The target is the type I-E CRISPR-associated protein Cse2/CasB from Chloroflexota.

Target sequence: MTTRENVAEHDPPTEQGEARSWDAIAVSFAGRIAQLAQHRRGDLAELRRMDPEAPNAAVFWRLLAEEDLLCHGSAVERKWALVLHGIALMTPTNVGDGDARTAHNGYMPVGRALFLGREVQPASGFYSETRLNRLLTAREEMLRTLLARMFRMLAAGSVSFNWREMARFIFNDGYDEVAAEEARRRIARAYYQAERHNASASIDQDN

Starting minibinder sequence: MSSKPSEAAEAIYEAMMAALKAIRDSDLSSAEKRQKINELFSQNWDVIDEYYEEFIDYYYELSELAQEIADQ

Predicted structure:
Amino acid sequence: MTTRENVAEHDPPTEQGEARSWDAIAVSFAGRIAQLAQHRRGDLAELRRMDPEAPNAAVFWRLLAEEDLLCHGSAVERKWALVLHGIALMTPTNVGDGDARTAHNGYMPVGRALFLGREVQPASGFYSETRLNRLLTAREEMLRTLLARMFRMLAAGSVSFNWREMARFIFNDGYDEVAAEEARRRIARAYYQAERHNASASIDQDN
Amino acid sequence: MSSKPSEAAEAIYEAMMAALKAIRDSDLSSAEKRQKINELFSQNWDVIDEYYEEFIDYYYELSELAQEIADQ
């Protein structure tokens, strides 16, 4: 008996996720934080300097309240704080007139962004292989610490990536270990795919 | 041997590639093109995620074109 087909046809999701997932909400927040960067720079700054392990910015609580996300407990709140903190760090503030940009880049997998940074053909990975290995072995609080550092490094490089992928990784770590390991695998595969492609392009360019 | 998800992945890839080319060839501004590209990937993400193992090379190709358009 295939329970997936039965759930899709007939049952409202009783234990399954909602049609609008938290990673889709994270992308909505990327749009709203881009509006903060244009119109409420103090709120952006509060998100950028808040400690995601002990969040205390009024704008953080307001954003969660607007999406009805206040009822899930402190572990979920720390994960949302890390997401909003990362988005705020990676949201540019010095863009041209009418050229607002968000931290979210749906066409850029996380792992590819970590390899390329902003370069077309970097000499080596922007996020080093040593850093990547540490990130992919870290769990829970250590992972959140390393991610916060990663977001600052990426912000300094003006890098964006697919925040649906990143948010899903953050929320599943320590919760759904099968999904979290799949997210790690996707990051690794995209990183090394970009490395192989870059190496082939460099050889062709030098010849 | 190939599962039905492989055929579904190819169909989505072809539709997304066609949509990207239409955005590339449009007279929209750079900012408007970037917005349309993000909407396209948002609209298709659940399918990309469901078929990810079969879509990873397609995603790379779509990403390359999207980046070229965004960097105009």
């Amino acid at each position: 008996m295939t329970t997936r087909e039965n759930v899709a046809e007939h049952d409202p999701p009783t234990e399954q996720g909602e049609a609008r997932s938290w990673d889709a909400i994270a992308v909505s927040f990327a749009g709203r934080i881009a509006q903060l960067a244009q119109h409420r720079r103090g709120d952006l700054a509060e998100l950028r300097r808040m400690d995601p392990e002990a969040p205390n910015a009024a704008v953080f609580w307001r954003l969660l309240a607007e999406e009805d996300l206040l009822c899930h407990g402190s572990a979920v709140e720390r994960k949302w704080a890390l997401v909003l903190h990362g988005i705020a760090l990676m949201t540019p503030t010095n863009v041209g007139d009418g050229d607002a940009r968000t931290a979210h880049n749906g066409y850029m997998p996380v792992g590819r962004a970590l390899f390329l940074g902003r370069e077309v053909q970097p000499a080596s990975g922007f996020y080093s292989e040593t850093r990547l290995n540490r990130l992919l072995t870290a769990r829970e609080e250590m992972l959140r610490t390393l991610l916060a550092r990663m977001f600052r490094m990426l912000a300094a490089g003006s890098v964006s990536f697919n925040w649906r992928e990143m948010a899903r990784f953050i929320f599943n770590d320590g919760y759904d270990e099968v999904a979290a390991e799949e997210a790690r695998r996707r990051i690794a595969r995209a990183y090394y795919q970009a490395e192989r492609h870059n190496a082939s392009a460099s050889i062709d360019q030098d010849n | 041997m190939s599962s039905k998800p492989s055929e579904a992945a190819e169909a989505i890839y072809e539709a997304m590639m066609a949509a990207l080319k239409a955005i590339r060839d449009s007279d929209l501004s750079s900012a408007e093109k970037r917005q349309k590209i993000n909407e396209l990937f948002s609209q298709n993400w659940d399918v990309i995620d469901e078929y990810y193992e079969e879509f990873i090379d397609y995603y790379y190709e779509l990403s390359e074109l999207a980046q070229e358009i965004a960097d105009q």

All structures and binding outcomes here are computed predictions, not measurements.

Does Q67I give the binder stronger binding than the starting design, the initial baseline?

No, predicted binding weakens, and the swap is dropped. In helix 3, Q67 rests against target Y107. Isoleucine keeps that contact and also reaches target M108, so the contacts alone do not explain the decline.

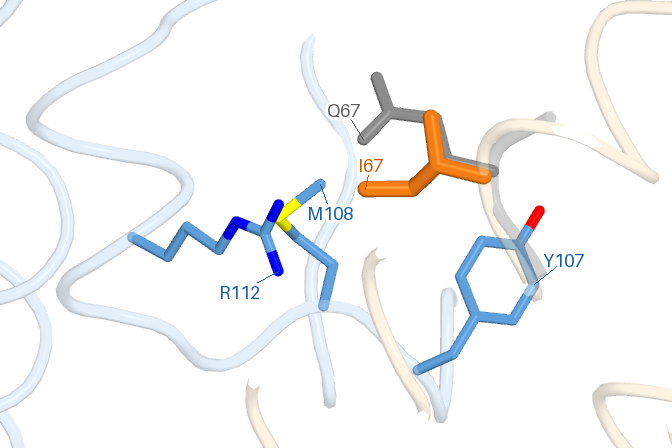
Q67I near target Y107, M108 and R112, with the old side chain in gray, the new one in orange and target residues in blue. Only one of the repeated predictions is pictured each time, with dashes for its possible hydrogen bonds; only those that persist from model to model count as bonds in the text.

Suppose S42G is introduced into the binder. What happens to binding?

It likely improves, making this candidate the baseline. In helix 2, S42 only grazes target R164, whereas G42 hydrogen-bonds to it through the backbone. Binder W45 also gains packing against target E165. Removing the side chain may let the helix settle closer.

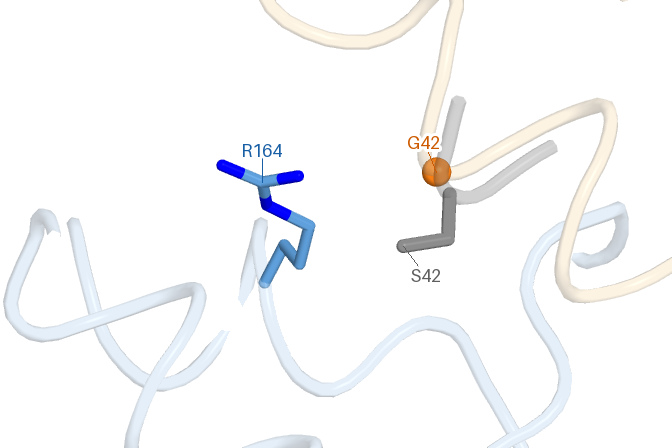
S42G beside target R164.

Does the candidate with E32W, I37T and D46A retain less affinity than the baseline?

Yes, it is predicted to retain less and is set aside. All three swaps lie in helix 2. Position 32 has no lasting target contact either way, and T37 meets target Y107 as isoleucine does. Alanine at 46, however, forfeits salt bridges to target R164 and R168. Binder N38 also loses its hydrogen bond to the target H104 backbone. The missing charge is a plausible cause, though no swap is isolated.

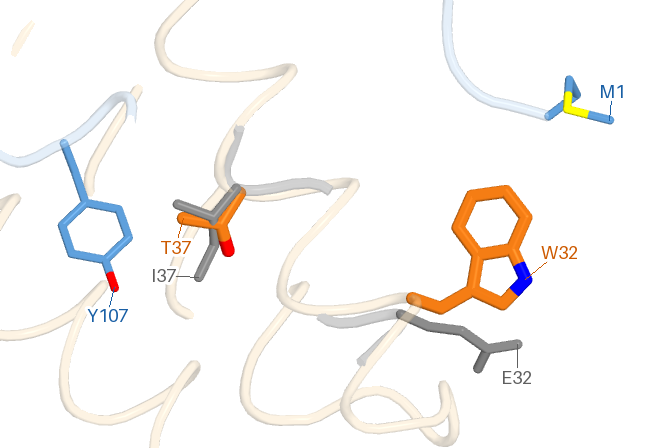
I37T and E32W, shown with target M1 and Y107.

What do R34K, Y52Q and Y59I together mean for target engagement?

Probably far weaker engagement, so the baseline stands. In helix 2, K34 loses the arginine's salt bridge to target D99. In helix 3, Y59 lies against target Y107 and P109 and hydrogen-bonds to N162 and the G106 backbone, while isoleucine merely brushes P109. Binder Q52 keeps contact with target R186 and adds hydrogen bonds to R189 and the E182 backbone, apparently too little to compensate.

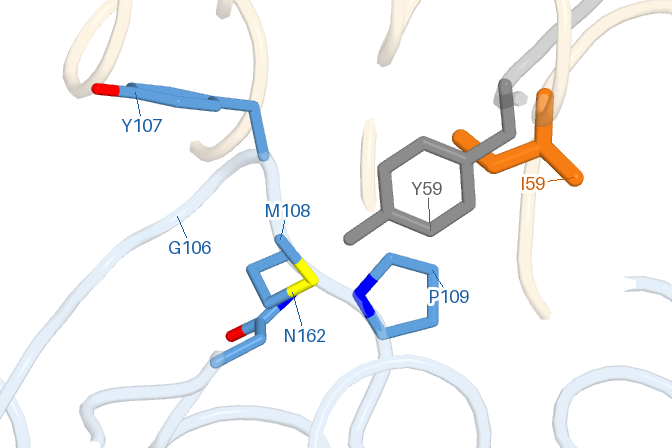
Y59I among target G106, Y107, P109 and N162.

Does Y59H alone bring about stronger binding than the baseline's?

No, modelled binding weakens, and tyrosine stays. Histidine still touches target P109 but gives up the Y107 packing and the hydrogen bonds to G106 and N162. Its smaller ring probably cannot span the gap that tyrosine bridges with its ring and hydroxyl.

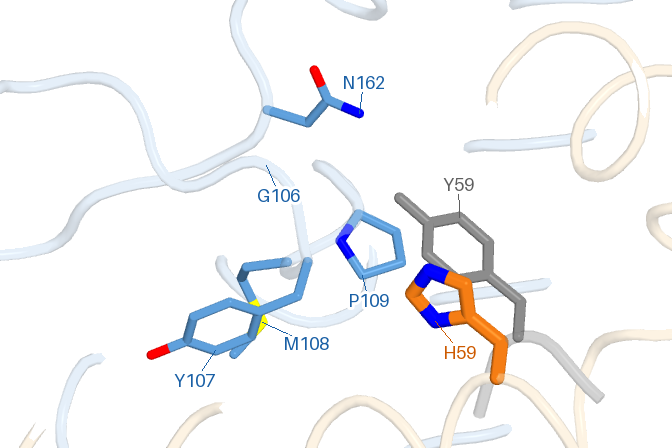
Y59H with target G106, Y107, P109 and N162.

Suppose the binder takes Y60F. How does binding respond?

Little change is expected, and the baseline is kept. Either ring at this helix 3 position lies against target R112, Q193, A194 and H197, and phenylalanine adds A190. The hydrogen bond to R112 uses the binder's backbone and survives, suggesting that the hydroxyl contributes little.

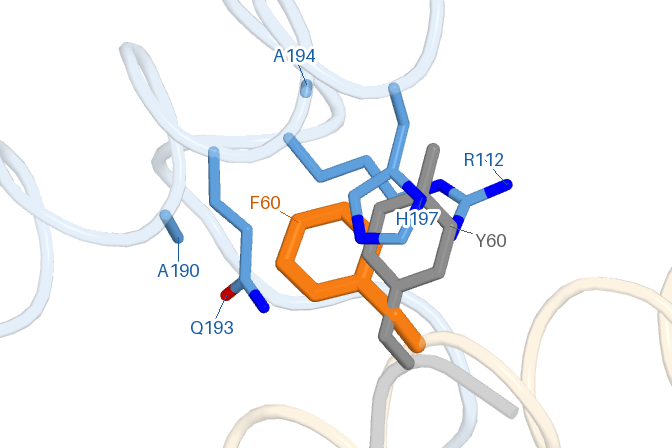
Y60F among target R112, A190, Q193, A194 and H197.

Does the candidate carrying L28V, R34K and E39F hold less affinity than the baseline?

Yes, far less by prediction, and it is discarded. Neither loop position 28 nor helix 2 position 39 engages the target steadily, before or after. K34 again loses the salt bridge to target D99, and binder D46 now sits near the like-charged target D23. Arginine's longer reach may matter at 34, but the other swaps could also disturb the binder's fold.

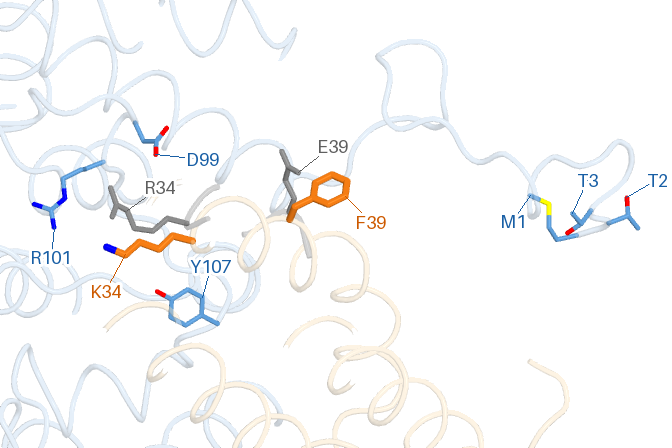
R34K and E39F, shown with target M1, T2, T3, D99, R101 and Y107.

What is the consequence of I56F for target engagement?

Probably stronger engagement, and the swap joins the baseline. In helix 3, I56 leans on target R189, while phenylalanine reaches Q193 as well. The broad ring plausibly covers more of these long side chains, outweighing the contact that binder W45 loses with target R168.

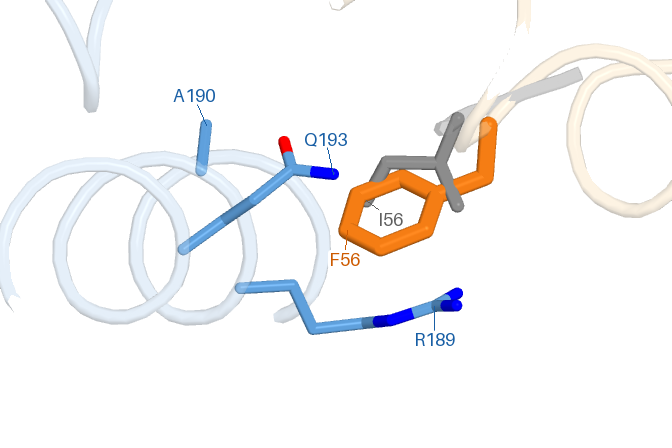
I56F beside target R189, A190 and Q193.

Does F56L strengthen binding over this new baseline?

No, binding is predicted to weaken, so F56 remains. Leucine touches target Q193 but lets go of R189, the reverse of isoleucine. Being hydrophobic seems insufficient here, since only the aromatic ring spans both.

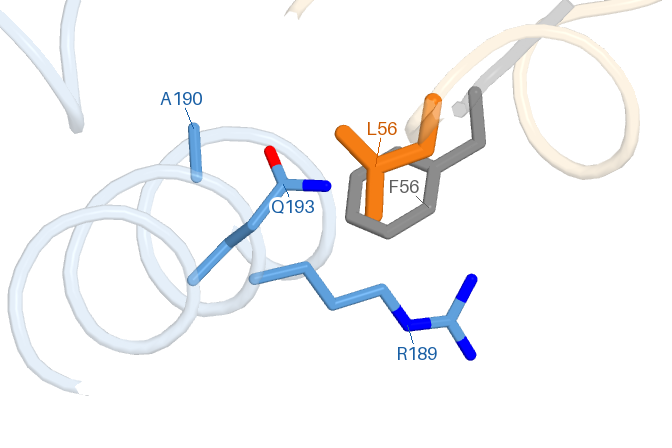
F56L beside target R189, A190 and Q193.

Suppose E53D, E64D and Q67M enter helix 3 together. What happens to binding?

It likely improves, and all three are carried forward. D53 keeps the salt bridge to target R189 and adds one to R185, although target E182 remains close. D64 pairs with target R112, which glutamate scarcely reaches in the model. M67 stays against target Y107 but gives up glutamine's hydrogen bond to R112. The shorter acids may place their charges better, but the gain belongs to the set.

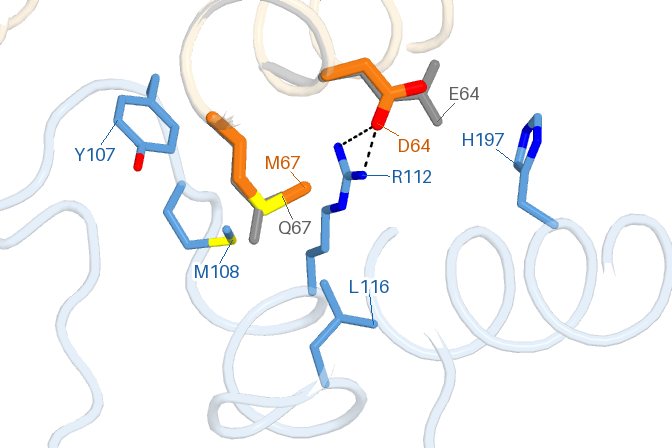
Q67M and E64D near target Y107, M108, R112, L116 and H197.

Does the candidate with R34E, F41L and D64N retain less affinity than the baseline?

Yes, its computed affinity is far lower, and none of the swaps is kept. Reversing the charge at 34 replaces the salt bridge to target D99 with a hydrogen bond to Y107. Neutral N64 reduces the salt bridge with target R112 to a hydrogen bond. In helix 2, L41 still meets target G106 and Y107. Lost charge pairing is a reasonable explanation, though the smaller side chain at 41 may contribute.

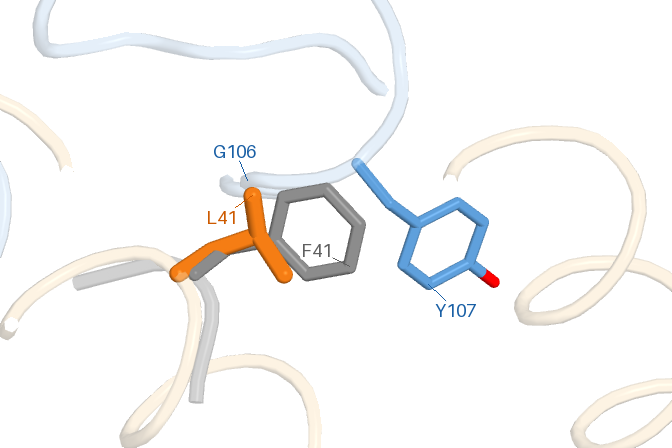
F41L against target G106 and Y107.

What does Y60F do to target engagement on the present baseline?

Probably nothing appreciable, so Y60 stays. Phenylalanine keeps its contacts with target R112 and Q193 and trades H197 for A190 and A194, while binder D57 loses its hydrogen bond to target Q193. Again, either ring appears to serve.

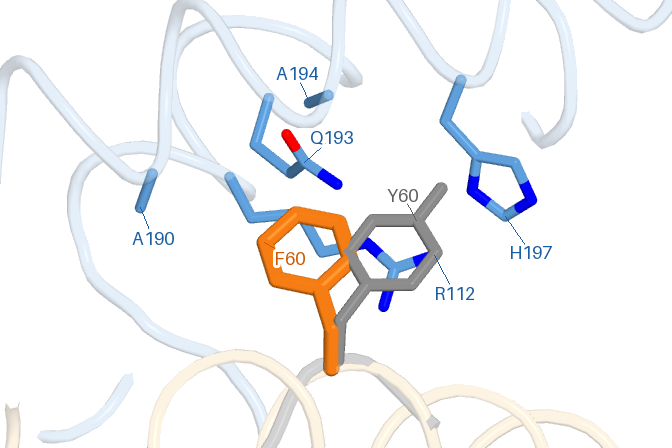
Y60F with target R112, A190, Q193, A194 and H197.

Does A31G bring about stronger binding?

No, predicted binding about matches the baseline, which is retained. In helix 2, A31 only skims target D99, and glycine makes no steady contact. So marginal a methyl group presumably has little to offer.

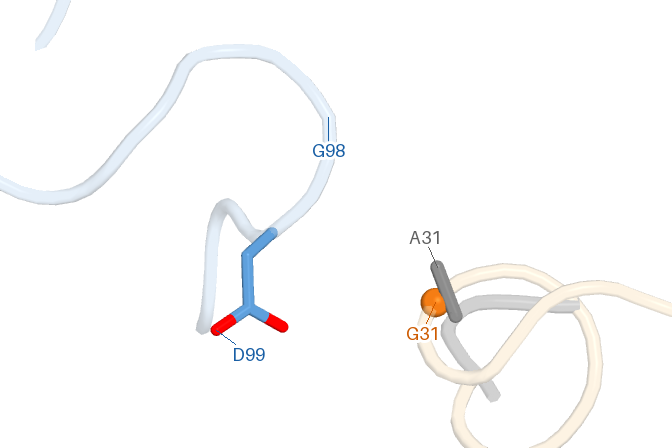
A31G near target G98 and D99.

Suppose A66M is introduced. What becomes of binding?

It probably weakens greatly, and alanine stays. Methionine at this helix 3 position still contacts target Y107, but neighboring binder M67 shifts from Y107 to target M108, and binder N38 loses its hydrogen bond to the target H104 backbone. The extra bulk may crowd Y107 and disturb the fit along its loop.

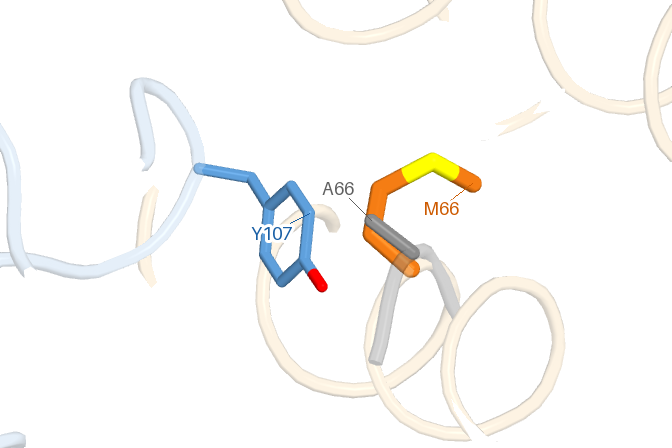
A66M beside target Y107.

Does the A70L candidate retain less affinity than the baseline?

No, it is expected to retain about the same, and the baseline stands. A turn further along helix 3, leucine touches target Y107 as alanine does, perhaps with more room near the chain's end. Binder N38 loses its bond to target H104 here too, so that loss alone is unlikely to explain the earlier declines.

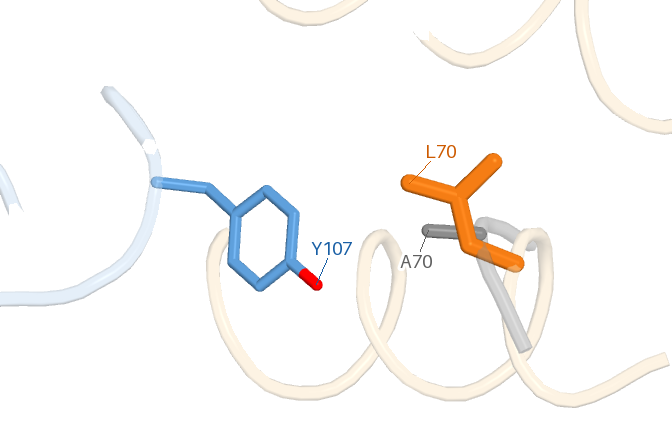
A70L beside target Y107.

The best design overall carries S42G, E53D, I56F, E64D and Q67M. It is predicted to bind far better than the start, with a confidently modelled interface.

Final sequence: MSSKPSEAAEAIYEAMMAALKAIRDSDLSSAEKRQKINELFGQNWDVIDEYYDEFFDYYYELSDLAMEIADQ

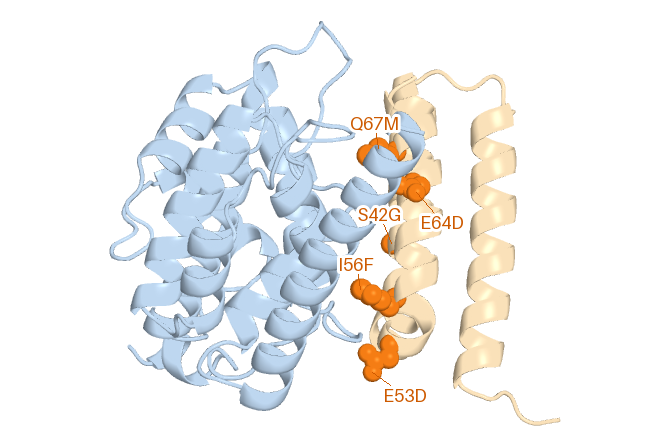
The final complex, with the target in pale blue, the binder in pale orange and side chains that differ from the start as orange spheres.

The predictions favor a binder whose helices 2 and 3 cradle the target's Y107 loop and offer acids to its arginines. Binder I37, F41, Y59, A66, M67 and A70 surround target Y107, while N38, Y59 and S63 hydrogen-bond to the loop's backbone. Tyrosine is preferred at 59, glycine at 42 and phenylalanine at 56, whereas 60 accepts tyrosine or phenylalanine.

Binder aspartates at 46, 49, 53 and 64 pair with target R168, R185, R186, R189 and R112, and binder R34 pairs with target D99. Support for these charges comes from modelled contacts and combined swaps only. The predictions argue against removing them, shrinking the side chains at 56 or 59, or adding bulk at 66.